# Fitting an antibody to a Rhodococcus DUF3263 protein

How does an antibody grip a surface where carboxylates sit beside aromatic rings? Acidic side chains need polar partners if they are to give up their water, while rings and aliphatic side chains tend to welcome nonpolar cover. Our target, a DUF3263 domain-containing protein from an unclassified Rhodococcus, presents both on a largely helical site. All structures and outcomes here are computed by a structure prediction model rather than measured, and real binding may differ.

Target sequence: MRNSTEDAMLLDFAAQWEPYGGPEASEIFLRFGIGRGEFRARVHRALIRTGAVDMDINVYRSLLRYATG

Starting antibody Fv: VH: EVQLVESGGGLVQPDGSLRLSCAVSGYSVSDIPLLNWIRQTPGKGLEWVASVRGGGNTNYNPSVKGRITISRDGSKNTFYLQMNSLRAEDTAVYYCAKPSPSSSPMALDVWGQGTLVTVSS VL: DIQLTQSPSSLSASVGDRVTITCRASKSLKLVSTNYLNWYQQKPGRAPKLLIYAASSLQSGVPSRFSGSGSGTDFTLTISSLQPEDFATYYCQQSLSPHWTFGQGTKVEIK

Predicted structure:
């Protein structure tokens, strides 16, 4: 089931690596077992599903930039 | 089981140099997403010193900038902390530590036993 | 830098007591849904041992008498019934920013 818990995990992972320049392909694979492109697509879909609810706007913008950039 | 073992500590003169090693067993250094050095003194407690990512990017505590280099050698499954221009305030027990590669958030789940560096005054 | 302040710096307690230690952060440690705050136990001459991660998640192998709570800037470590092996120093640590920082520690001593 894809729900708010899985979405939160994806978004937290992307956001936590942002100050380091974003997650690398090996880090993504070790955590999620997927490639960078698929991870970015999942982050984008998670942002669409959750919006900026209870999220710092700067974090939200950063995640959106990562997912669409 | 994953183990980290530090070595290379000892007594060193001010302005001297020392290289610490962190030997990794039960896991490949190349698959650790963030390798870390943490030091501890009675006065400053626990202090993060440096880290290196799997992709090679490094981060350093400003307190050691320009004097310390973190690196790794995959062929020896070891990473290093090269310490130069040592000062009395660098006297500490030095630990290497790693977070879980699959965790969010990052927490230091494996630590070495520590190696003591003493900079004579 | 994110400063972490623990309270108290030390305490005396008896076996069986409920012990509460607090950690206050200089800024929120919540990123999306996760609080990037961890708790460690350290005994003399040994490396720190992870107890709690993500503010409230119990690390594997850690007794259930340990629990963590809190969100944002205010966090608590609780030992529900203190045991002889729990006399140690406890540290909070934030992993939100790349410059990881630790609290100053709380020493739990036998009364």
């Amino acid at each position: 089931m894809r729900n708010s818990t899985e979405d939160a995990m994806l978004l937290d992972f992307a956001a936590q690596w942002e100050p380091y320049g974003g997650p690398e392909a090996s880090e993504i694979f070790l955590r999620f077992g997927i490639g960078r492109g698929e991870f970015r697509a999942r982050v984008h879909r998670a942002l669409i599903r959750t919006g900026a609810v209870d999220m710092d706007i700067n974090v939200y913008r950063s995640l959106l930039r990562y997912a669409t950039g | 089981e994953v183990q980290l073992v530090e070595s290379g500590g000892g007594l060193v003169q001010p302005d001297g140099s020392l290289r610490l090693s962190c030997a990794v067993s039960g896991y490949s250094v190349s698959d650790i997403p963030l390798l870390n050095w943490i030091r501890q003194t009675p006065g400053k407690g626990l202090e993060w010193v440096a880290s290196v990512r799997g992709g090679g990017n490094t981060n350093y505590n400003p307190s050691v900038k320009g004097r310390i280099t973190i690196s790794r050698d995959g062929s020896k499954n070891t990473f290093y902390l090269q310490m130069n221009s040592l000062r009395a305030e660098d006297t500490a027990v030095y630990y290497c530590a790693k977070p879980s590669p699959s965790s969010s958030p990052m927490a230091l789940d494996v630590w070495g036993q520590g190696t003591l560096v003493t900079v004579s005054s | 830098d994110i400063q972490l302040t623990q309270s108290p710096s030390s305490l005396s307690a008896s076996v069986g007591d409920r012990v509460t230690i607090t950690c206050r952060a200089s800024k929120s440690l919540k990123l999306v849904s996760t609080n990037y705050l961890n708790w460690y136990q350290q005994k003399p001459g040994r490396a720190p041992k992870l107890l709690i991660y993500a503010a409230s998640s119990l690390q594997s192998g850690v007794p259930s008498r340990f629990s963590g709570s809190g969100s944002g800037t205010d966090f608590t470590l609780t030992i529900s019934s203190l045991q002889p092996e729990d006399f140690a120093t406890y540290y909070c640590q934030q992993s939100l920013s790349p410059h990881w920082t630790f609290g100053q520690g709380t020493k739990v001593e036998i009364k």

Numbering is sequential along each chain. Antibody residues are marked VH or VL, and unmarked residues belong to the target.

At the start, VH Pro33, Leu34, Arg53 and Met106 gather around the target's Trp17 and Tyr20, while VL Pro98 rests on Pro19 and Tyr20. The first VL loop surrounds Asp12 with hydrogen bonds. We compare each variant with the baseline, meaning the best design so far.

## 1. VH R53N + P101A + M106S

Is VH R53N + P101A + M106S predicted to sacrifice binding strength?

Result: Yes, a great deal of predicted strength is sacrificed. VH Arg53 lies against Trp17, Tyr20 and Glu24 and forms a salt bridge with Glu27; the shorter asparagine holds only Tyr20. Serine at VH 106 gives up methionine's packing on Gln16, Trp17 and Tyr20, while VH 101 stays marginal. New contacts from VH Pro33 and Pro105 apparently cannot compensate.

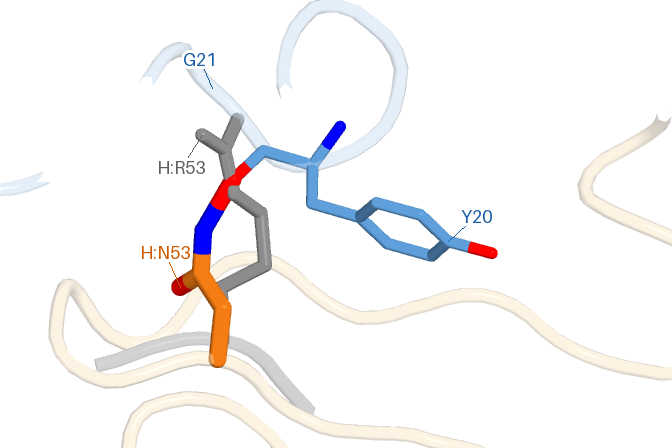
VH R53N near target Tyr20 and Gly21, with the old side chain gray, the new one orange and target residues blue. Only one of the repeated predictions is pictured each time, with dashes for its possible hydrogen bonds; the discussion ignores those that don't recur across predictions.

## 2. VH D31L + VL S97W + P98R

Should VH D31L + VL S97W + P98R go into the affinity-maturation round?

Result: No; it seems to undermine predicted binding badly. Neither new hydrophobic side chain finds a steady partner. Arginine at VL 98 merely grazes Pro19, where proline covered both Pro19 and Tyr20, and hydrogen bonds to Asp12 and Gln16 disappear elsewhere.

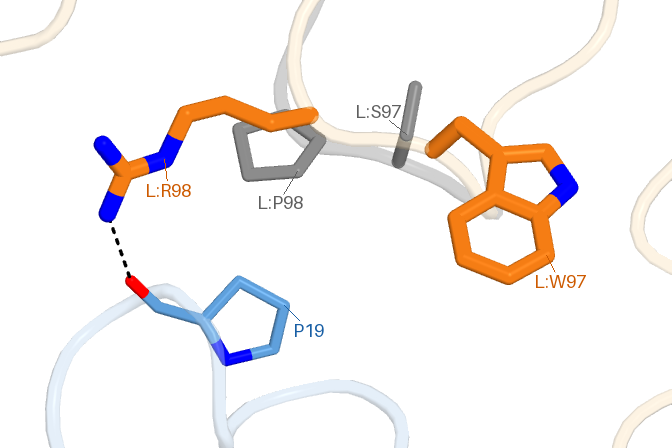
VL S97W + P98R with target Pro19.

## 3. VH R53H + VL L31F + S97L + P98G

What is the expected affinity change for VH R53H + VL L31F + S97L + P98G?

Result: A large decrease. The variant cannot be placed reliably on the target, so its contacts are unknown. It alters VH Arg53 and VL Pro98, which both meet Tyr20, and VL Leu31, which sits against Ala15, Gln16 and Val59. Any of these could matter.

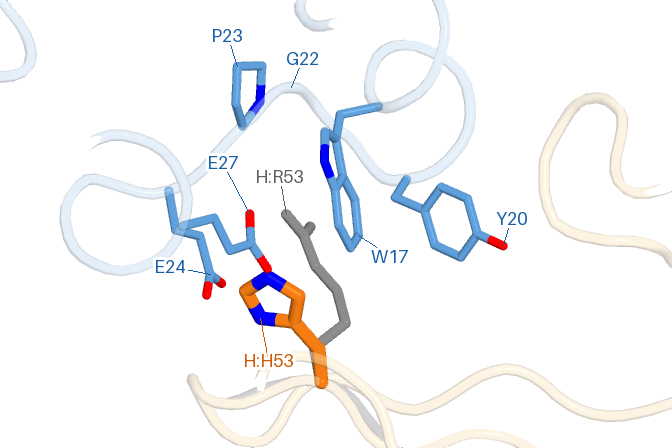
VH R53H with target Trp17, Tyr20, Glu24 and Glu27.

## 4. VH L34F + R53L + G55A + VL V32F

Does VH L34F + R53L + G55A + VL V32F sacrifice modelled binding strength?

Result: Yes, the modelled loss is severe, and no trustworthy complex emerges. Leucine cannot reproduce the polar bonds of VH Arg53. Phenylalanine may also crowd the spot where VL Val32 meets Leu11, Asp12 and Met55, though both explanations are inferred from the baseline.

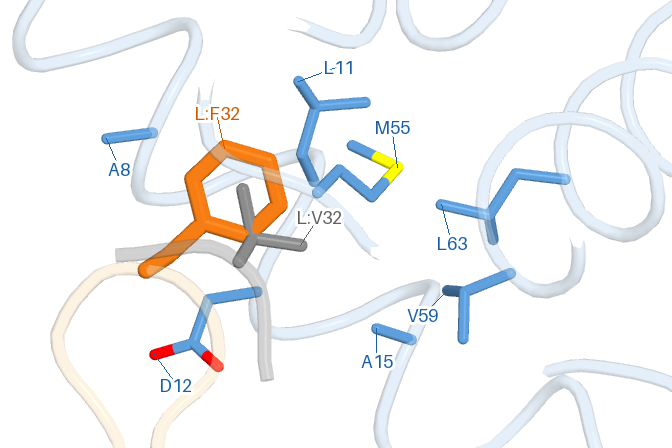
VL V32F with target Leu11, Asp12 and Met55.

## 5. VH R53Y + P101R + S102G + P105G

Does VH R53Y + P101R + S102G + P105G belong in the affinity-maturation round?

Result: Yes; it seems to boost predicted binding, and becomes the baseline. VH Tyr53 gives up the Glu27 salt bridge but still covers Trp17, Tyr20 and Glu24, and hydrogen-bonds to the backbone of Gly22 and Glu24.

In the third VH loop, glancing contacts become definite: VH Arg101 leans on Leu30, and the backbones of VH Gly102 and Gly105 bond to Glu27 and Gln16 respectively. VH Ser104 switches from Gln16 to Arg31, while VL Tyr36 loses a bond to Asp12. Glycine's flexibility may let the loop settle closer, but we cannot credit any single replacement.

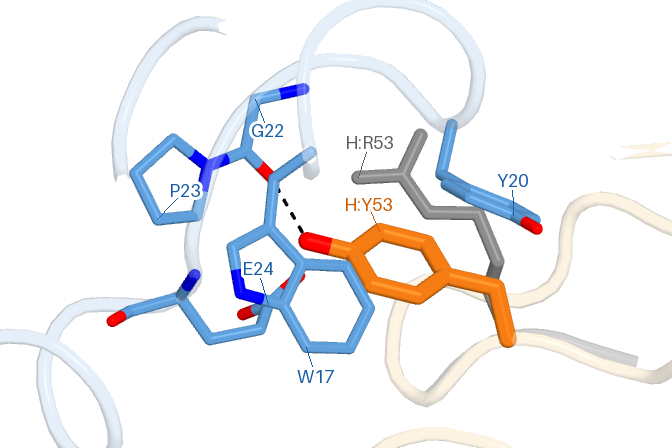
VH R53Y with target Trp17, Tyr20, Gly22 and Glu24.

## 6. VH P33M + G54D + G105L

What affinity change do we expect from VH P33M + G54D + G105L?

Result: A steep decrease. VH Met33 keeps proline's partners, but VH Asp54 brings a negative charge close to Glu24, probably repelling it. VH Leu105 loses the backbone bond to Gln16, and other bonds to Gln16 and Arg31 go too. A new salt bridge from VH Arg101 to Glu27 does not rescue the variant.

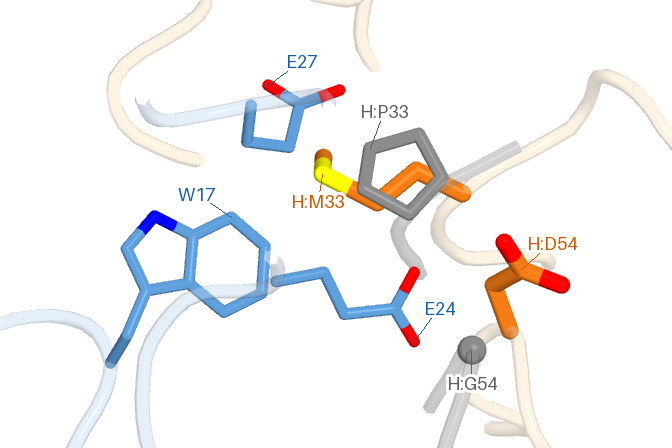
VH P33M + G54D with target Trp17, Glu24 and Glu27.

## 7. VH M106I + VL K30R + T34F

Is VH M106I + VL K30R + T34F expected to sacrifice binding strength?

Result: No, predicted strength improves, and we carry this variant forward. VH Ile106 stays on Gln16 and Trp17 but leaves Tyr20, and VL Arg30 just reaches Asp54. VL Phe34 loses threonine's side-chain bond to Asp12 while keeping the backbone bond and packing, and VL Tyr36 regains its bond to that aspartate. These trades do not clearly explain the gain.

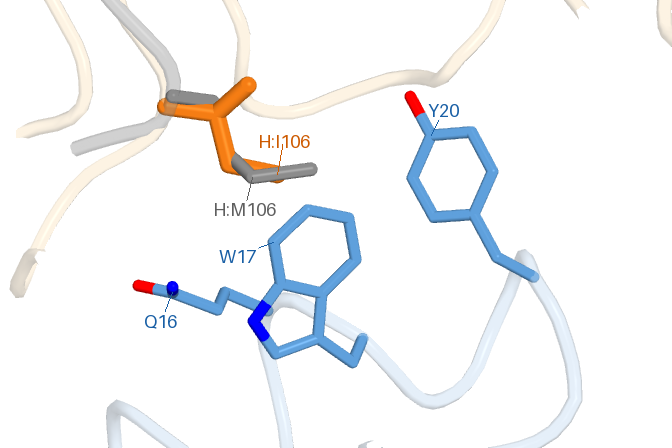
VH M106I with target Gln16, Trp17 and Tyr20.

## 8. VH S103P + I106L + VL R30Y

Should we take VH S103P + I106L + VL R30Y into affinity maturation?

Result: No; computed binding appears far weaker, with no dependable pose. In the baseline, the backbone of VH Ser103 bonds to Gln16, which VH Ile106 also contacts. Proline restricts the backbone and lacks an amide hydrogen, so it could upset that arrangement.

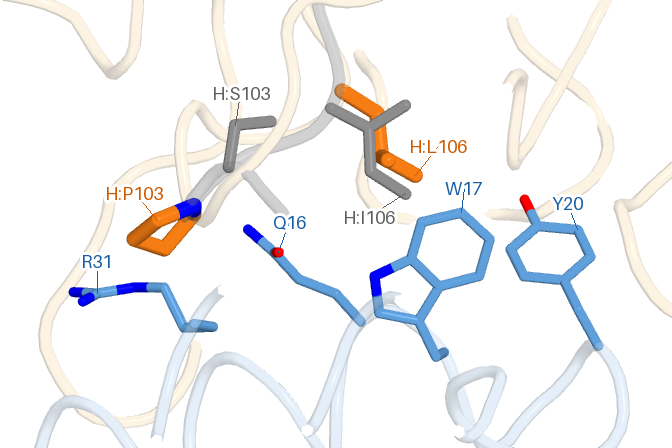
VH S103P + I106L with target Gln16, Trp17, Tyr20 and Arg31.

## 9. VH P33Y + L34F + S103N + I106L

How is affinity expected to change with VH P33Y + L34F + S103N + I106L?

Result: A decrease. The new rings at VH 33 and 34 keep the old partners, but VH Asn103 loses Gln16 and VH Leu106 trades Gln16 for Tyr20. Notice that the unchanged VH Tyr53 lets go of Trp17 and its bonds to the target backbone, perhaps displaced by larger neighbours.

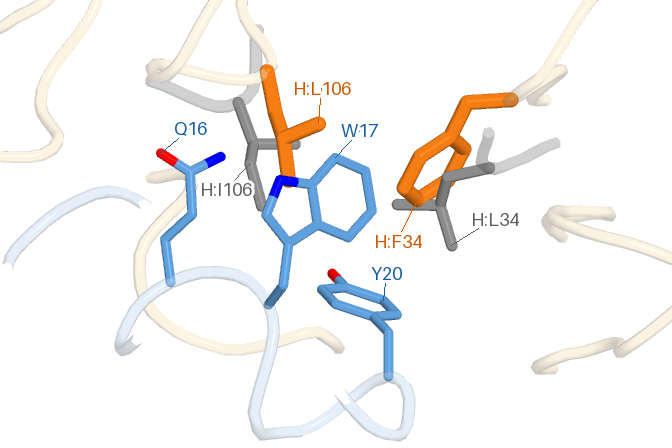
VH L34F + I106L with target Gln16, Trp17 and Tyr20.

## 10. VH P33Y + G105E + VL R30K + P98V

Does VH P33Y + G105E + VL R30K + P98V cost predicted binding strength?

Result: Yes, the predicted cost is heavy, and the docking is too uncertain to read. The variant removes prolines that cover Trp17 and Tyr20. It also puts glutamate where VH Gly105 bonds to Gln16, plausibly a poor match for an acidic surface.

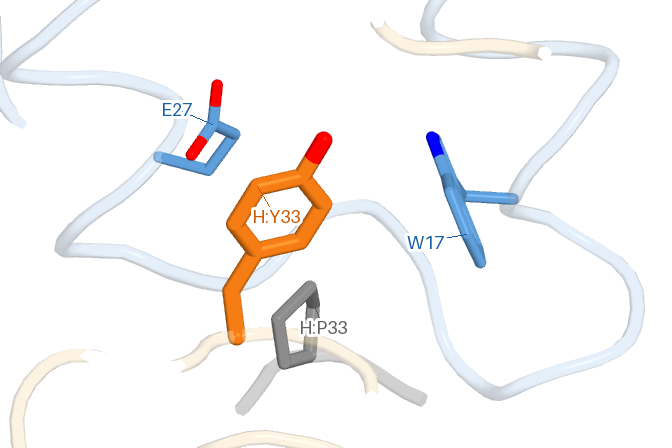
VH P33Y with target Trp17 and Glu27.

## 11. VH P33E + G102S + S103T

Should VH P33E + G102S + S103T enter the affinity-maturation round?

Result: No; it seems to weaken modelled binding greatly. Without a credible pose, we can only reason from the baseline. VH Pro33 touches Glu27, so glutamate there risks repulsion, and changing VH Gly102 and Ser103 could disturb their backbone bonds to Glu27 and Gln16.

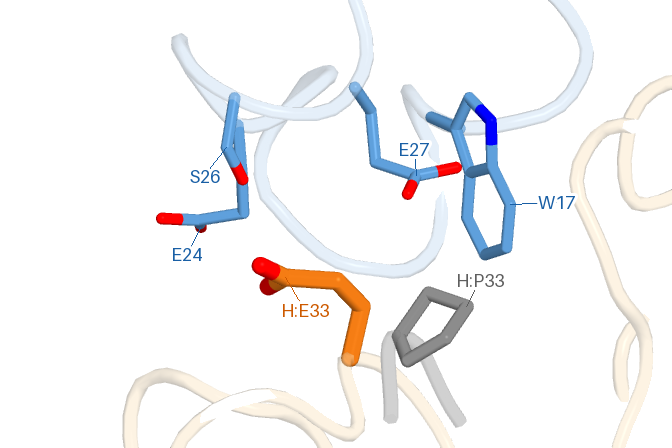
VH P33E with target Trp17, Glu24 and Glu27.

## 12. VH R101L + VL F34G + P98L

What is the predicted affinity change for VH R101L + VL F34G + P98L?

Result: A large drop. VH Leu101 loses Leu30, and VL Gly34 only brushes Asp12. VL Leu98 does reach Trp17 and Tyr20, but the antibody shifts: VH Leu34 leaves both rings and VH Tyr53 leaves Tyr20. The new packing seems to come at the expense of the old.

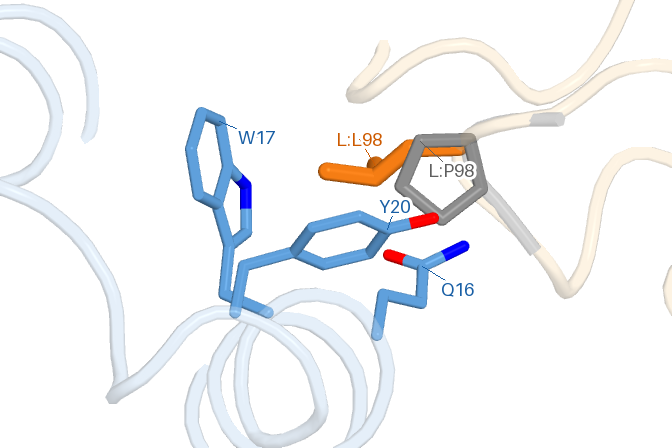
VL P98L with target Gln16, Trp17 and Tyr20.

## 13. VH S100L + S104I + VL S33T

Does VH S100L + S104I + VL S33T sacrifice computed binding strength?

Result: No, computed strength improves, giving a new baseline. VH Ile104 exchanges serine's hydrogen bond to Arg31 for packing against Met9, Phe13 and Arg31. VL Thr33 drops a side-chain bond to Asp12, keeps the backbone bond and joins VL Phe34 against Ala8, although VL Val32 leaves Met55. VH Leu100, like the serine before it, scarcely meets Glu27. Burying more nonpolar surface is a likely reason for the gain, but the replacements are not tested separately.

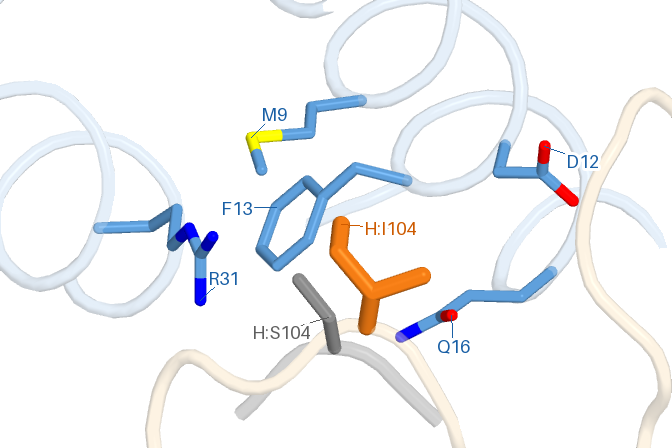
VH S104I with target Met9, Phe13 and Arg31.

## 14. VH P33L + G55A + R101K + G102P

Should affinity maturation include VH P33L + G55A + R101K + G102P?

Result: No; it seems to undermine predicted binding. VH Pro102 gains packing on Phe13, Glu27 and Leu30 but forfeits glycine's backbone bonds to Glu27 and Arg31. VH Ala55 loses the bond to Glu24, and VH Leu33 leaves Trp17. Despite its similar charge, VH Lys101 retains neither arginine's packing nor its Glu27 salt bridge.

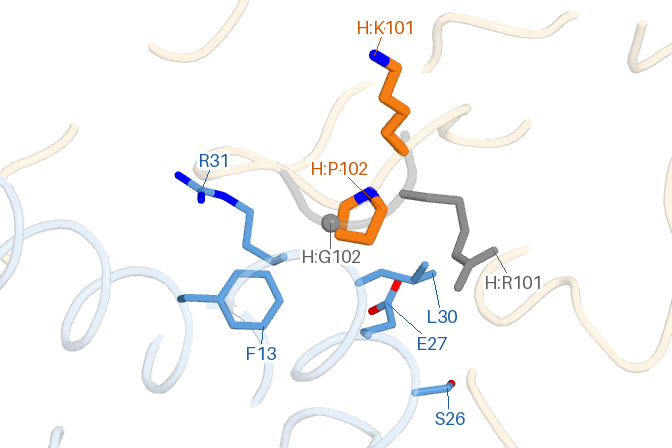
VH R101K + G102P with target Phe13, Glu27, Leu30 and Arg31.

## 15. VH P33L + G55F + G102F + VL R30Y

What happens to expected affinity with VH P33L + G55F + G102F + VL R30Y?

Result: It falls sharply, and the binding geometry is unresolved. Both glycines bond to the target through their backbones, a close approach that may leave no room for phenyl rings. The variant also replaces VL Arg30, which now bonds to the backbone of Asp54.

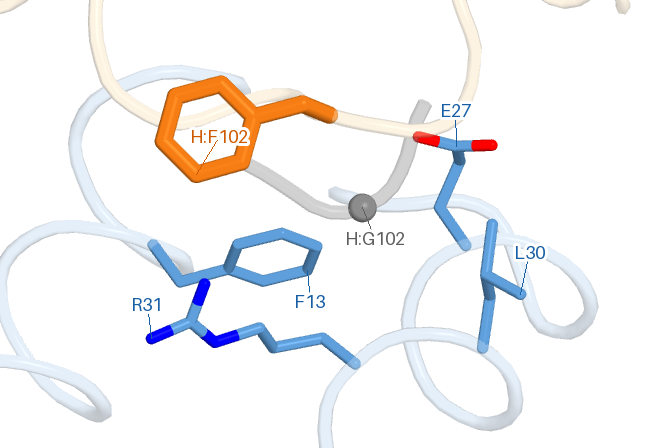
VH G102F with target Phe13, Glu27, Leu30 and Arg31.

## 16. VH R101K + S103F + I106Y + VL L31F

Is VH R101K + S103F + I106Y + VL L31F predicted to give up binding strength?

Result: Yes, the predicted loss is large. VH Ser103, VH Ile106 and VL Leu31 all contact Gln16 in the baseline, and each becomes aromatic. Crowding is a reasonable guess, but there is no reliable structure to confirm it.

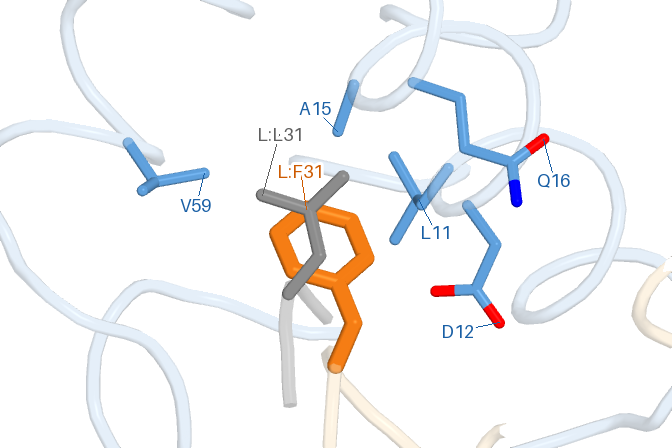
VL L31F with target Ala15, Gln16 and Val59.

## 17. VH Y53T + I106Y + VL T33P

Should VH Y53T + I106Y + VL T33P go into affinity maturation?

Result: No; modelled binding seems to suffer greatly, and no convincing complex forms. Threonine is probably too short to span Trp17, Tyr20 and Glu24 as VH Tyr53 does. Proline at VL 33 could break the backbone bond to Asp12, and VH Tyr106 adds bulk beside Gln16 and Trp17.

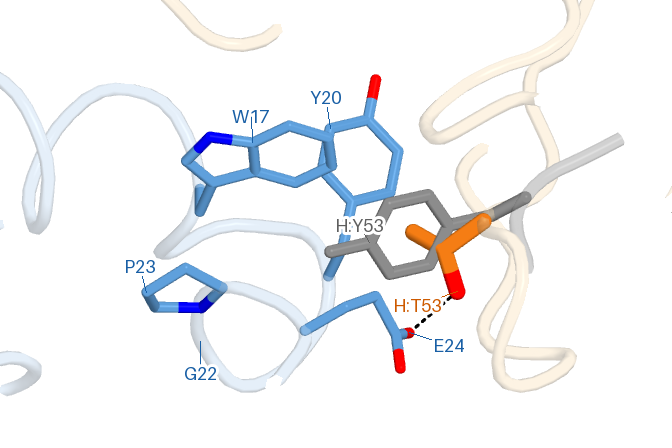
VH Y53T with target Trp17, Tyr20, Gly22 and Glu24.

## 18. VH L34Q + G105L + VL L31S

What is the expected affinity change for VH L34Q + G105L + VL L31S?

Result: A large decrease, with the antibody's placement left uncertain. Polar side chains replace VH Leu34, on Trp17 and Tyr20, and VL Leu31, on Ala15, Gln16 and Val59, presumably weakening nonpolar packing. Leucine at VH 105 may again cost the bond to Gln16.

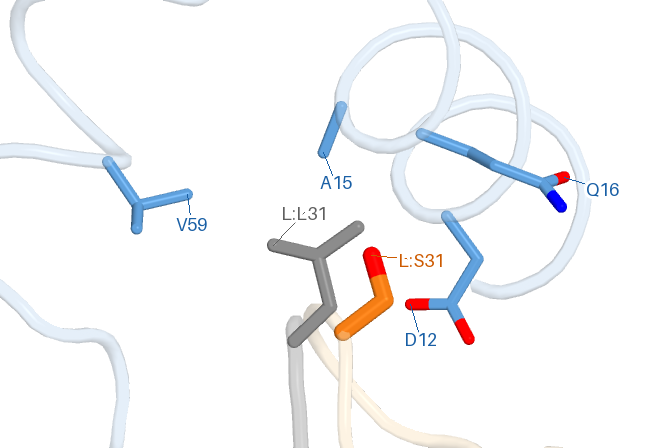
VL L31S with target Ala15, Gln16 and Val59.

## What does this target want from a binder?

The best design is variant 13, predicted to bind far better than the start through a confidently modelled interface. It accumulates the replacements of variants 5, 7 and 13: VH R53Y + S100L + P101R + S102G + S104I + P105G + M106I and VL K30R + S33T + T34F.

Final sequence: VH: EVQLVESGGGLVQPDGSLRLSCAVSGYSVSDIPLLNWIRQTPGKGLEWVASVYGGGNTNYNPSVKGRITISRDGSKNTFYLQMNSLRAEDTAVYYCAKPLRGSIGIALDVWGQGTLVTVSS VL: DIQLTQSPSSLSASVGDRVTITCRASKSLRLVTFNYLNWYQQKPGRAPKLLIYAASSLQSGVPSRFSGSGSGTDFTLTISSLQPEDFATYYCQQSLSPHWTFGQGTKVEIK

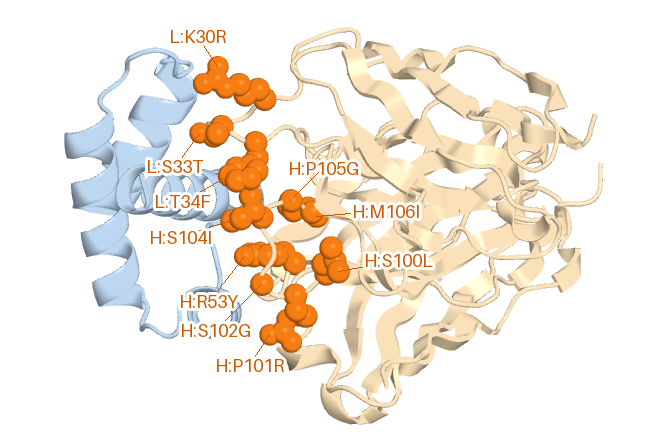
The whole final complex, with the target pale blue, the antibody pale orange and side chains that differ from the start as orange spheres.

Because the replacements come in groups, each positional preference is an inference. Around Trp17 and Tyr20, the predictions favor compact nonpolar residues: VH Pro33, Leu34 and Ile106, and VL Pro98. At VH 53 they favor a long side chain that both packs and hydrogen-bonds, as tyrosine and the original arginine do.

Near Gln16, Glu24 and Glu27, they favor small residues that offer their backbones, namely VH Gly55, Gly102, Ser103 and Gly105. Beside these, VH Arg101 pairs with Glu27 and VH Ile104 covers Met9 and Phe13. Asp12 is held by the backbones of VL Val32, Thr33 and Phe34 and by the hydroxyl of VL Tyr36, with VL Leu31 supplying aliphatic packing nearby.

The predictions disfavor variants that add acidic residues near the target's glutamates, enlarge those small loop residues, or replace VH Pro33 or VL Pro98. They also disfavor variants that make VH Leu34, VH Ile106 or VL Leu31 aromatic or polar. Overall, they favor adding nonpolar contact where the existing backbone hydrogen bonds can survive.